Engineer: What is the target, and where does the binder sit?

Analyst: It is a barstar (barnase inhibitor) domain-containing protein from Actinomycetes, possibly just one domain of it. The site is a largely hydrophobic helical surface with charged edges and a neighbouring loop. Every structure and outcome here is a computed prediction, with no binding measurements behind it.

Engineer: The target sequence is MGTFQATGEGALVRGMKWRPVSGAIAEAAREPYLLRERDRDRYEKALNGAGFTVRHVDVSGLWSEREASLAVARALGFPDFYHGGWDGFFDLLVSEFQERPDRIAVCLTGADELAQRDLRLFVRTSWQLQGATETIASEGEGAWQLEFLYWGQDWRSLE

The starting design, a 64-residue minibinder, is MKEIIQKGLDELDDFVRKNDGIATNWIKLISKLLEQDKIDEAEYYLEKLVRKARRRERRKRRRR

The two are predicted to dock like this:
Amino acid sequence: MGTFQATGEGALVRGMKWRPVSGAIAEAAREPYLLRERDRDRYEKALNGAGFTVRHVDVSGLWSEREASLAVARALGFPDFYHGGWDGFFDLLVSEFQERPDRIAVCLTGADELAQRDLRLFVRTSWQLQGATETIASEGEGAWQLEFLYWGQDWRSLE
Amino acid sequence: MKEIIQKGLDELDDFVRKNDGIATNWIKLISKLLEQDKIDEAEYYLEKLVRKARRRERRKRRRR
């Protein structure tokens, strides 16, 4: 009976449960998480305290899906032979997490500038990244986590 | 066509509010695409969100 706790079964059982971003950042209640840059330093500390590894991508200068997928992939440590594109991104995503399981929060900075300049690209990018979140959550059975947070000075232009 | 898509967004928004939905900021983004005349893209994302909402509703109906 008491052997379950003593067996040391994989991280999935030991409580490597998915952690809601809203537990670290109360304002991140609705996806996609559109957050204010002025709070970023404080919120990144909160994410670290909740066990997230924080990575950064400046998306303010992105002009294409290839650039967006490549920028995110570089932040995730994809191999150098990857040159962009969402199909190839998803082909590699699970294997990269299998090699280094983790709980990662990717902070996309300048996201309001991207959304204002090219809303179509912003929505397409954020849609694909939500797909990545769901894929990693499913494949890791809660032991792997990949979240994307969108940082900007002002999100009111989306209202 | 634009009016039909906007009505679909309004209905989805109402459903999400009543059922603890998955996507309130997604609805705002899709509505902005529609305002910019990106009609095909707005329709694409609306269709995907409706499918997500249907899956969540089916799971809730299988209570014990």

How do they meet?

Analyst: Mainly through the binder's second and third helices. On the second, N25 hydrogen-bonds to the target loop from R30 to P32, while W26, L29 and L33 cover target residues including P32, L119, F122, V123 and W127. On the third, Y45, K48 and L49 gather around target W127, and E41 and K52 form salt bridges with target R120 and E134, respectively.

Engineer: With that as the running best, how would the binder mutations N25L, L33A and L49F change the interaction?

Analyst: They are predicted to weaken it greatly, leaving no reliable pose. Leucine cannot make the side-chain hydrogen bonds of N25, alanine offers target L119 and V123 less surface, and phenylalanine adds bulk beside target W127. Any of these could be responsible.

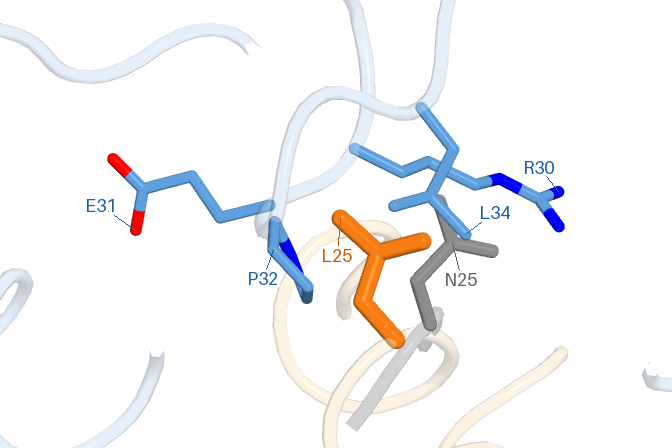
N25L overlaid on the earlier pose by target R30, E31, P32 and L34, with the old side chain gray, the new one orange and target residues blue. Dashes in these pictures mark polar contacts in a single prediction; the text goes by what most predictions agree on, which may be fewer bonds.

Engineer: Would a mutant with E41D and Y45V be preferred over the running best?

Analyst: No, the running best is predicted to bind far better. D41 keeps the salt bridge to target R120 and adds one to R124. However, V45 reaches only target V123, losing W127, and binder L33 loses target R120. I suspect the missing aromatic ring matters most.

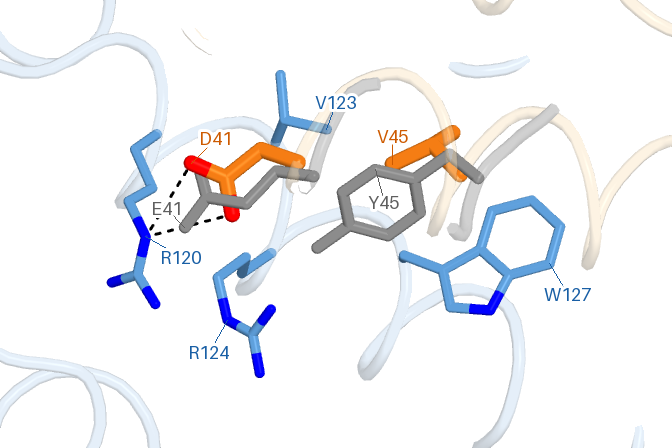
E41D and Y45V with target R120, V123, R124 and W127.

Engineer: Does a mutant with K32G, L33I and K48Q hold on more tightly?

Analyst: Seemingly not; its predicted grip stays similar, so the running best stands. I33 keeps the leucine's partners, and Q48 still rests against target W127. G32 gives up contacts with target L158 and E159, which suggests they are dispensable.

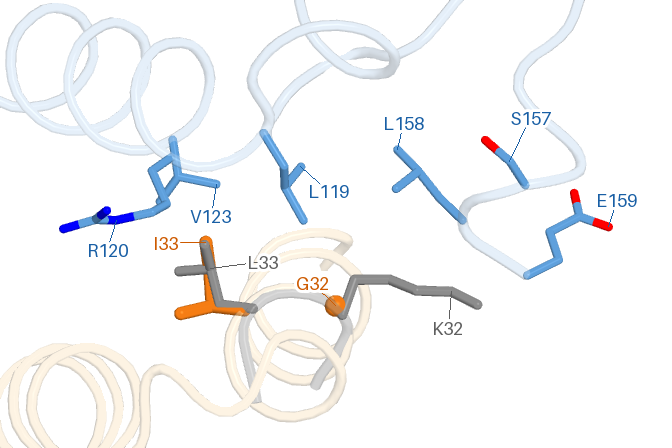
L33I and K32G with target L119, R120, V123 and S157 to E159.

Engineer: How would I22V with Y45F change the interaction?

Analyst: It likely wouldn't, by the prediction, and neither is kept. V22, in a binder loop, only grazes target A29 and R30. F45 retains target V123 and W127 and adds R124, which binder E41 now also pairs with. The tyrosine's hydroxyl appears unnecessary.

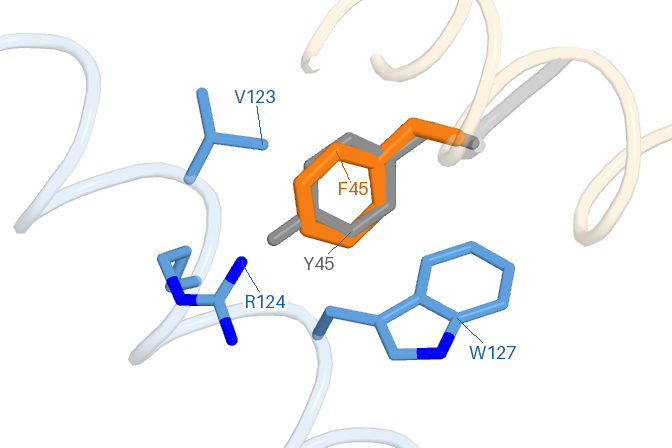
Y45F with target V123, R124 and W127.

Engineer: Would N25Y with Y44D be preferred?

Analyst: No, the running best wins by a wide predicted margin, and the mutant has no dependable pose. Y44 only brushes target R124, whereas N25 bonds closely to the target loop's backbone. A bulky ring probably cannot take over that role, though Y44D may contribute.

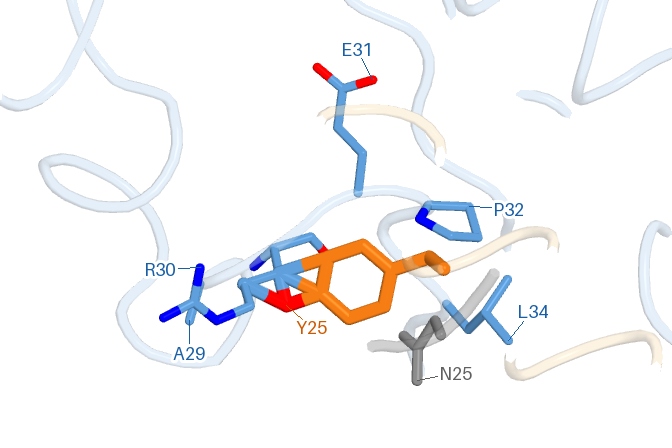
N25Y with target A29 to P32 and L34.

Engineer: Does N25I with K52E give a tighter hold?

Analyst: Seemingly not; the modelled grip loosens drastically, with no clear placement. Isoleucine removes the amide that bonds to the target loop, and E52 would put a negative charge where lysine paired with target E134. Both are plausible causes.

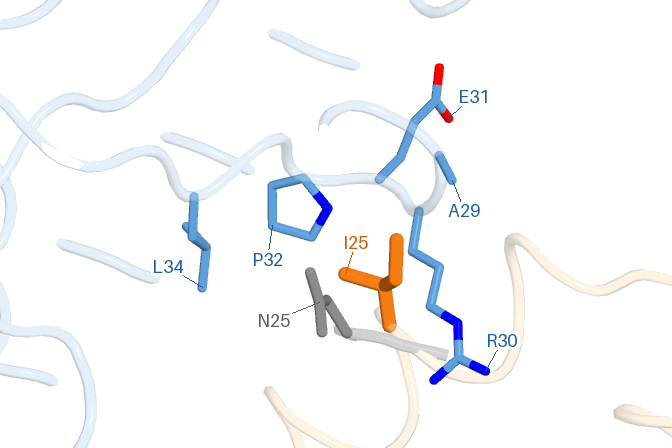
N25I overlaid on the earlier pose by target A29 to P32 and L34.

Engineer: How would K28L and E41S change the interaction?

Analyst: They are predicted to strengthen it, and both carry forward into a new running best. L28, like the lysine, just skims target L158. S41 trades the salt bridge with target R120 for a hydrogen bond, and binder L33 loses touch with that arginine. These contacts don't explain the gain, and neither mutation can claim it alone.

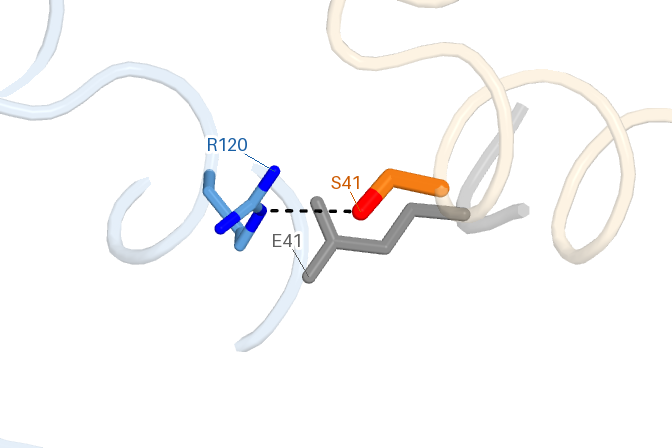
E41S with target R120.

Engineer: Would L33I, Y45R and R63K be preferred over this running best?

Analyst: No, the mutant is predicted to bind far worse and finds no convincing pose. L33I appeared earlier without evident harm, and R63 has no steady target contact. That points to Y45R, which replaces a ring lying on target V123 and W127 with a charge.

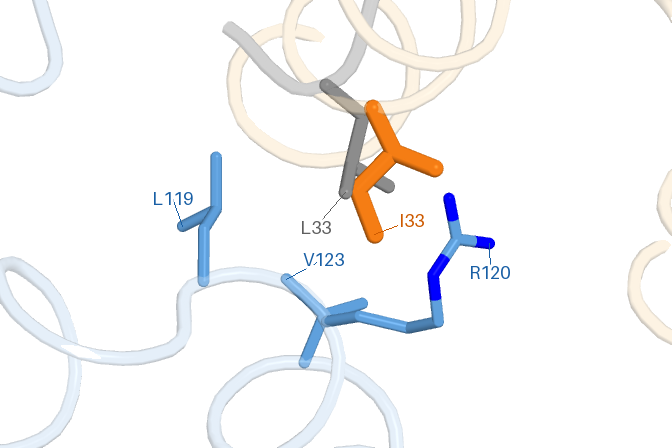
L33I with target L119, R120 and V123.

Engineer: Does a mutant with L28E, L29I and K48R hold on more tightly?

Analyst: Seemingly not; its predicted grip loosens. E28 gains a salt bridge to target R30, and R48 stays on target W127. But L29 touched target P32, F122, V123 and L158, and I29 keeps only P32. Branching nearer the backbone may fit this hydrophobic patch poorly, outweighing the new polar contacts.

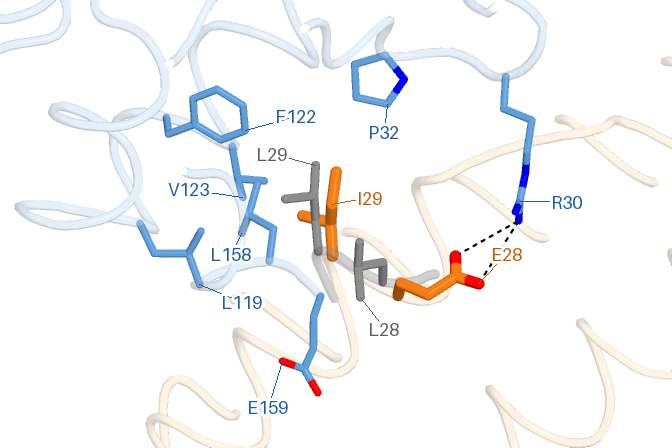
L29I and L28E with target R30, P32, L119, F122, V123, L158 and E159.

Engineer: What would K38N, Y45L and L49S do to the interaction?

Analyst: Weaken it severely in the prediction, with no trustworthy pose. K38, in a binder loop, lay against target R120, while Y45 and L49 both covered target W127. Losing the ring and shrinking its neighbour to a polar serine probably leaves that tryptophan poorly covered.

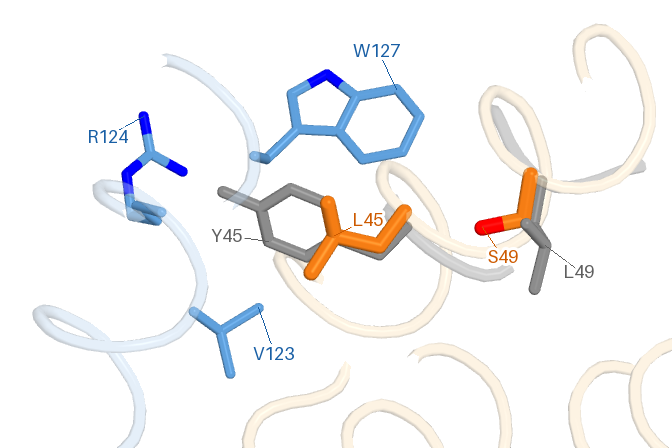
Y45L and L49S with target V123, R124 and W127.

Engineer: Would K38E with Y45I be preferred?

Analyst: No, the running best is expected to bind much better. E38 still lies against target R120, but I45 touches only target W127 and loses V123. Valine kept the opposite partner, so these branched side chains seem too small to span both.

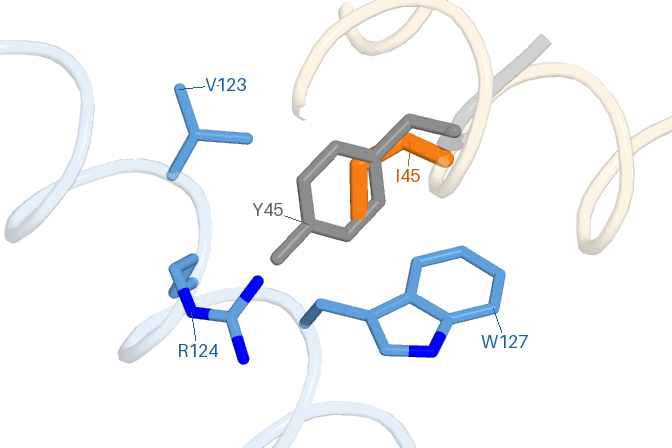
Y45I with target V123, R124 and W127.

Engineer: Do L28S, K38R and K52R tighten the hold?

Analyst: Seemingly not; the modelled hold is weaker. S28 still skims target L158, and R52 keeps the bridge to target E134 while adding W127 and Q130. However, R38 brings its positive charge close to target R120, and binder L29 loses target V123. Repulsion and poorer packing may outweigh the additions.

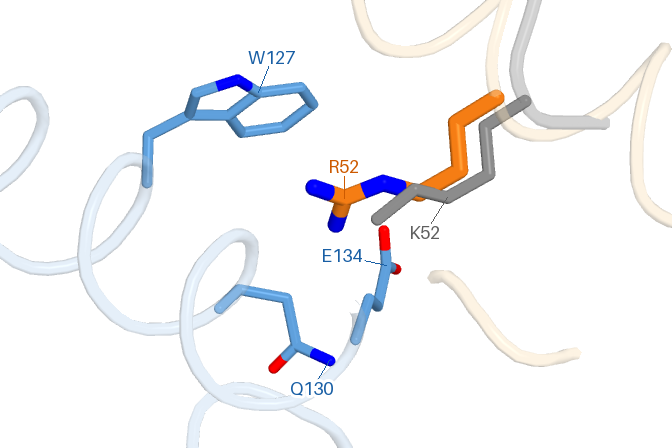
K52R with target W127, Q130 and E134.

Engineer: How would K32S with L33M change the interaction?

Analyst: It is predicted to weaken sharply. S32 loses target L119 and hydrogen-bonds to the backbone of target L158 instead of S157. M33 keeps target L119 and V123. Binder R17 also ends up near target R30, a like charge, but the contacts don't account for so large a drop.

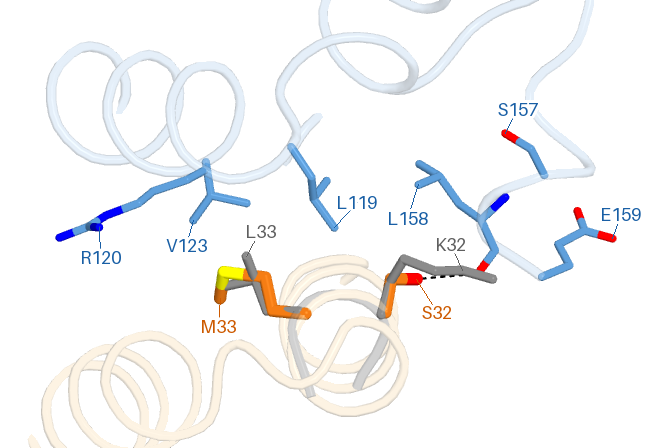
K32S and L33M with target L119, R120, V123 and S157 to E159.

Engineer: Would L29I, Y45R and L49R be preferred?

Analyst: No, predicted binding is far poorer, with no settled pose. All three positions made hydrophobic contacts. Two arginines would now crowd the area by target W127, near the positive R124, and I29 lost packing in an earlier mutant. Their effects can't be separated.

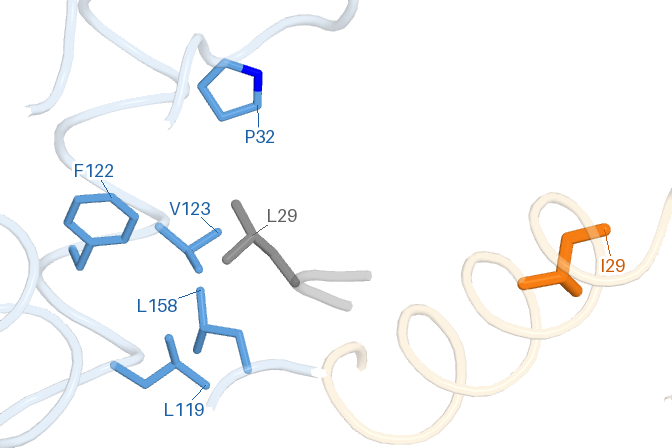
L29I overlaid on the earlier pose by target P32, L119, F122, V123 and L158.

Engineer: Does a mutant with K32A, K38E and R63A grip more tightly?

Analyst: Seemingly not; the predicted grip is about the same, so none is kept. A32 only grazes target L119 and L158, and position 63 still has no steady contact. E38 forms a salt bridge with target R120 while binder S41 loses its hydrogen bond there, perhaps an even trade. K38E being tolerated here also points to Y45I in the earlier pairing.

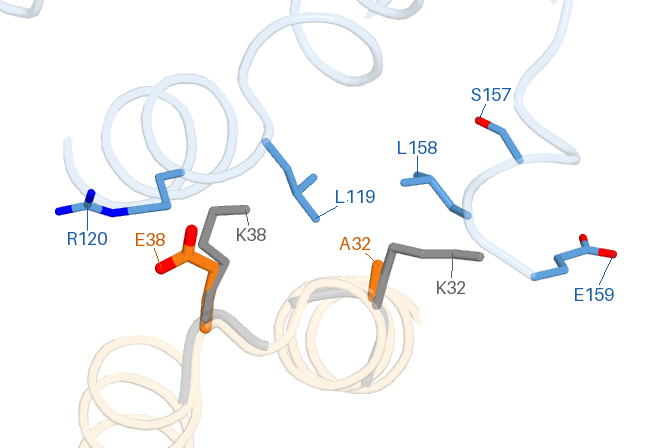
K32A and K38E with target L119, R120 and S157 to E159.

Engineer: How would Y44D with Y45V change the interaction?

Analyst: The prediction has it much weaker, without a credible pose. Y44 has little target contact, so losing the ring of Y45 from target V123 and W127 is the likelier cause. Still, both mutants containing Y44D lose their pose, so it may matter too.

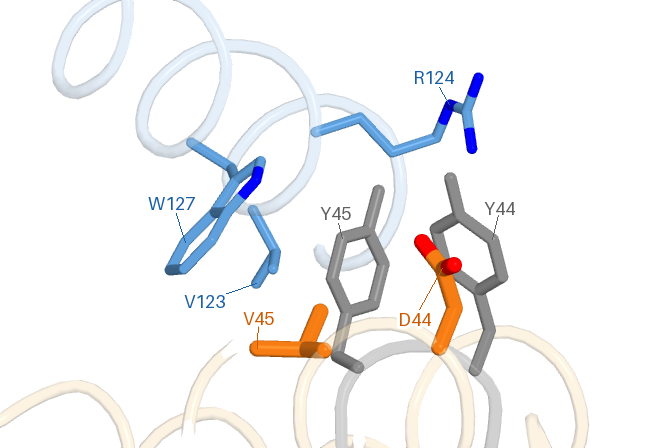
Y45V and Y44D with target V123, R124 and W127.

Engineer: Would A23L, E35K and K48Q be preferred over the running best?

Analyst: Yes, this mutant is predicted to bind far better, and all three carry forward. L23 grazes target E31 where alanine grazed R30, position 35 still has no steady contact, and Q48 stays on target W127. Nearby, binder I22 gains packing and a backbone-to-backbone hydrogen bond with target E31, and binder N25 shifts its packing from target P32 to R30. A better fit along the target loop may explain the gain. K48Q appeared earlier in a mutant with no benefit, but no single mutation is isolated.

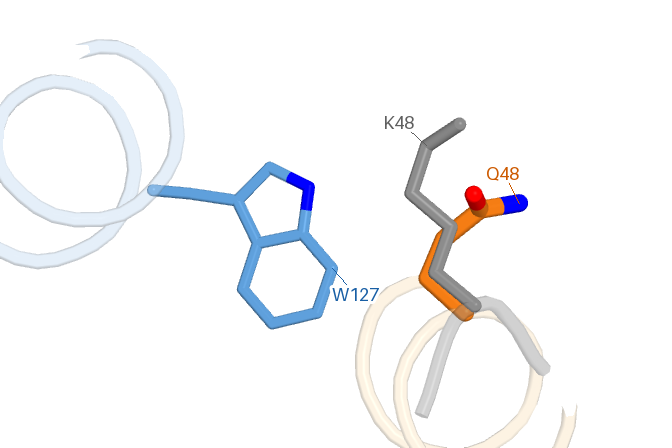
K48Q with target W127.

Engineer: Which design is best overall?

Analyst: That one. It adds A23L, K28L, E35K, E41S and K48Q to the start, and is predicted to bind far better than the start, with a confidently modelled interface. Its sequence is MKEIIQKGLDELDDFVRKNDGILTNWILLISKLLKQDKIDSAEYYLEQLVRKARRRERRKRRRR

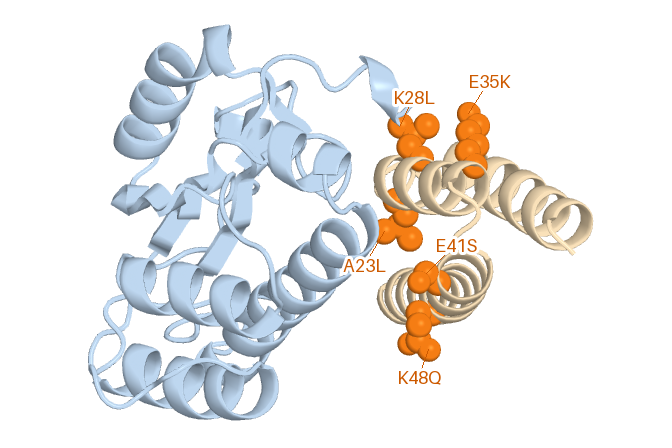
The whole final complex, with the target pale blue, the binder pale orange and side chains that differ from the start as orange spheres.

Engineer: So what does this target want from a binder?

Analyst: The predictions favor a hydrophobic centre with a hydrogen-bonded anchor beside it. The anchor is binder N25, bonding to the backbone of target R30 and P32, supported by backbone bonds from binder I22 and W26 to target E31. In the centre, they favor an aromatic ring at binder position 45, tyrosine or phenylalanine, spanning target V123 and W127. Leucine suits positions 29 and 49, and leucine or isoleucine suits 33. Binder W26 contacts a broad patch, though it is never varied.

At the edges, the best design has a positive K52 facing target E134, a small polar S41 by target R120 and a neutral Q48 on target W127. Position 32 appears to tolerate glycine or alanine.

The predictions argue against hydrophobic or bulky replacements for N25, aliphatic or charged residues at 45, isoleucine at 29, polar residues at 49 and perhaps arginine at 38, facing target R120. These are inferences from mutations made in combination, and an added salt bridge never rescues the predicted binding of a mutant that loses central packing.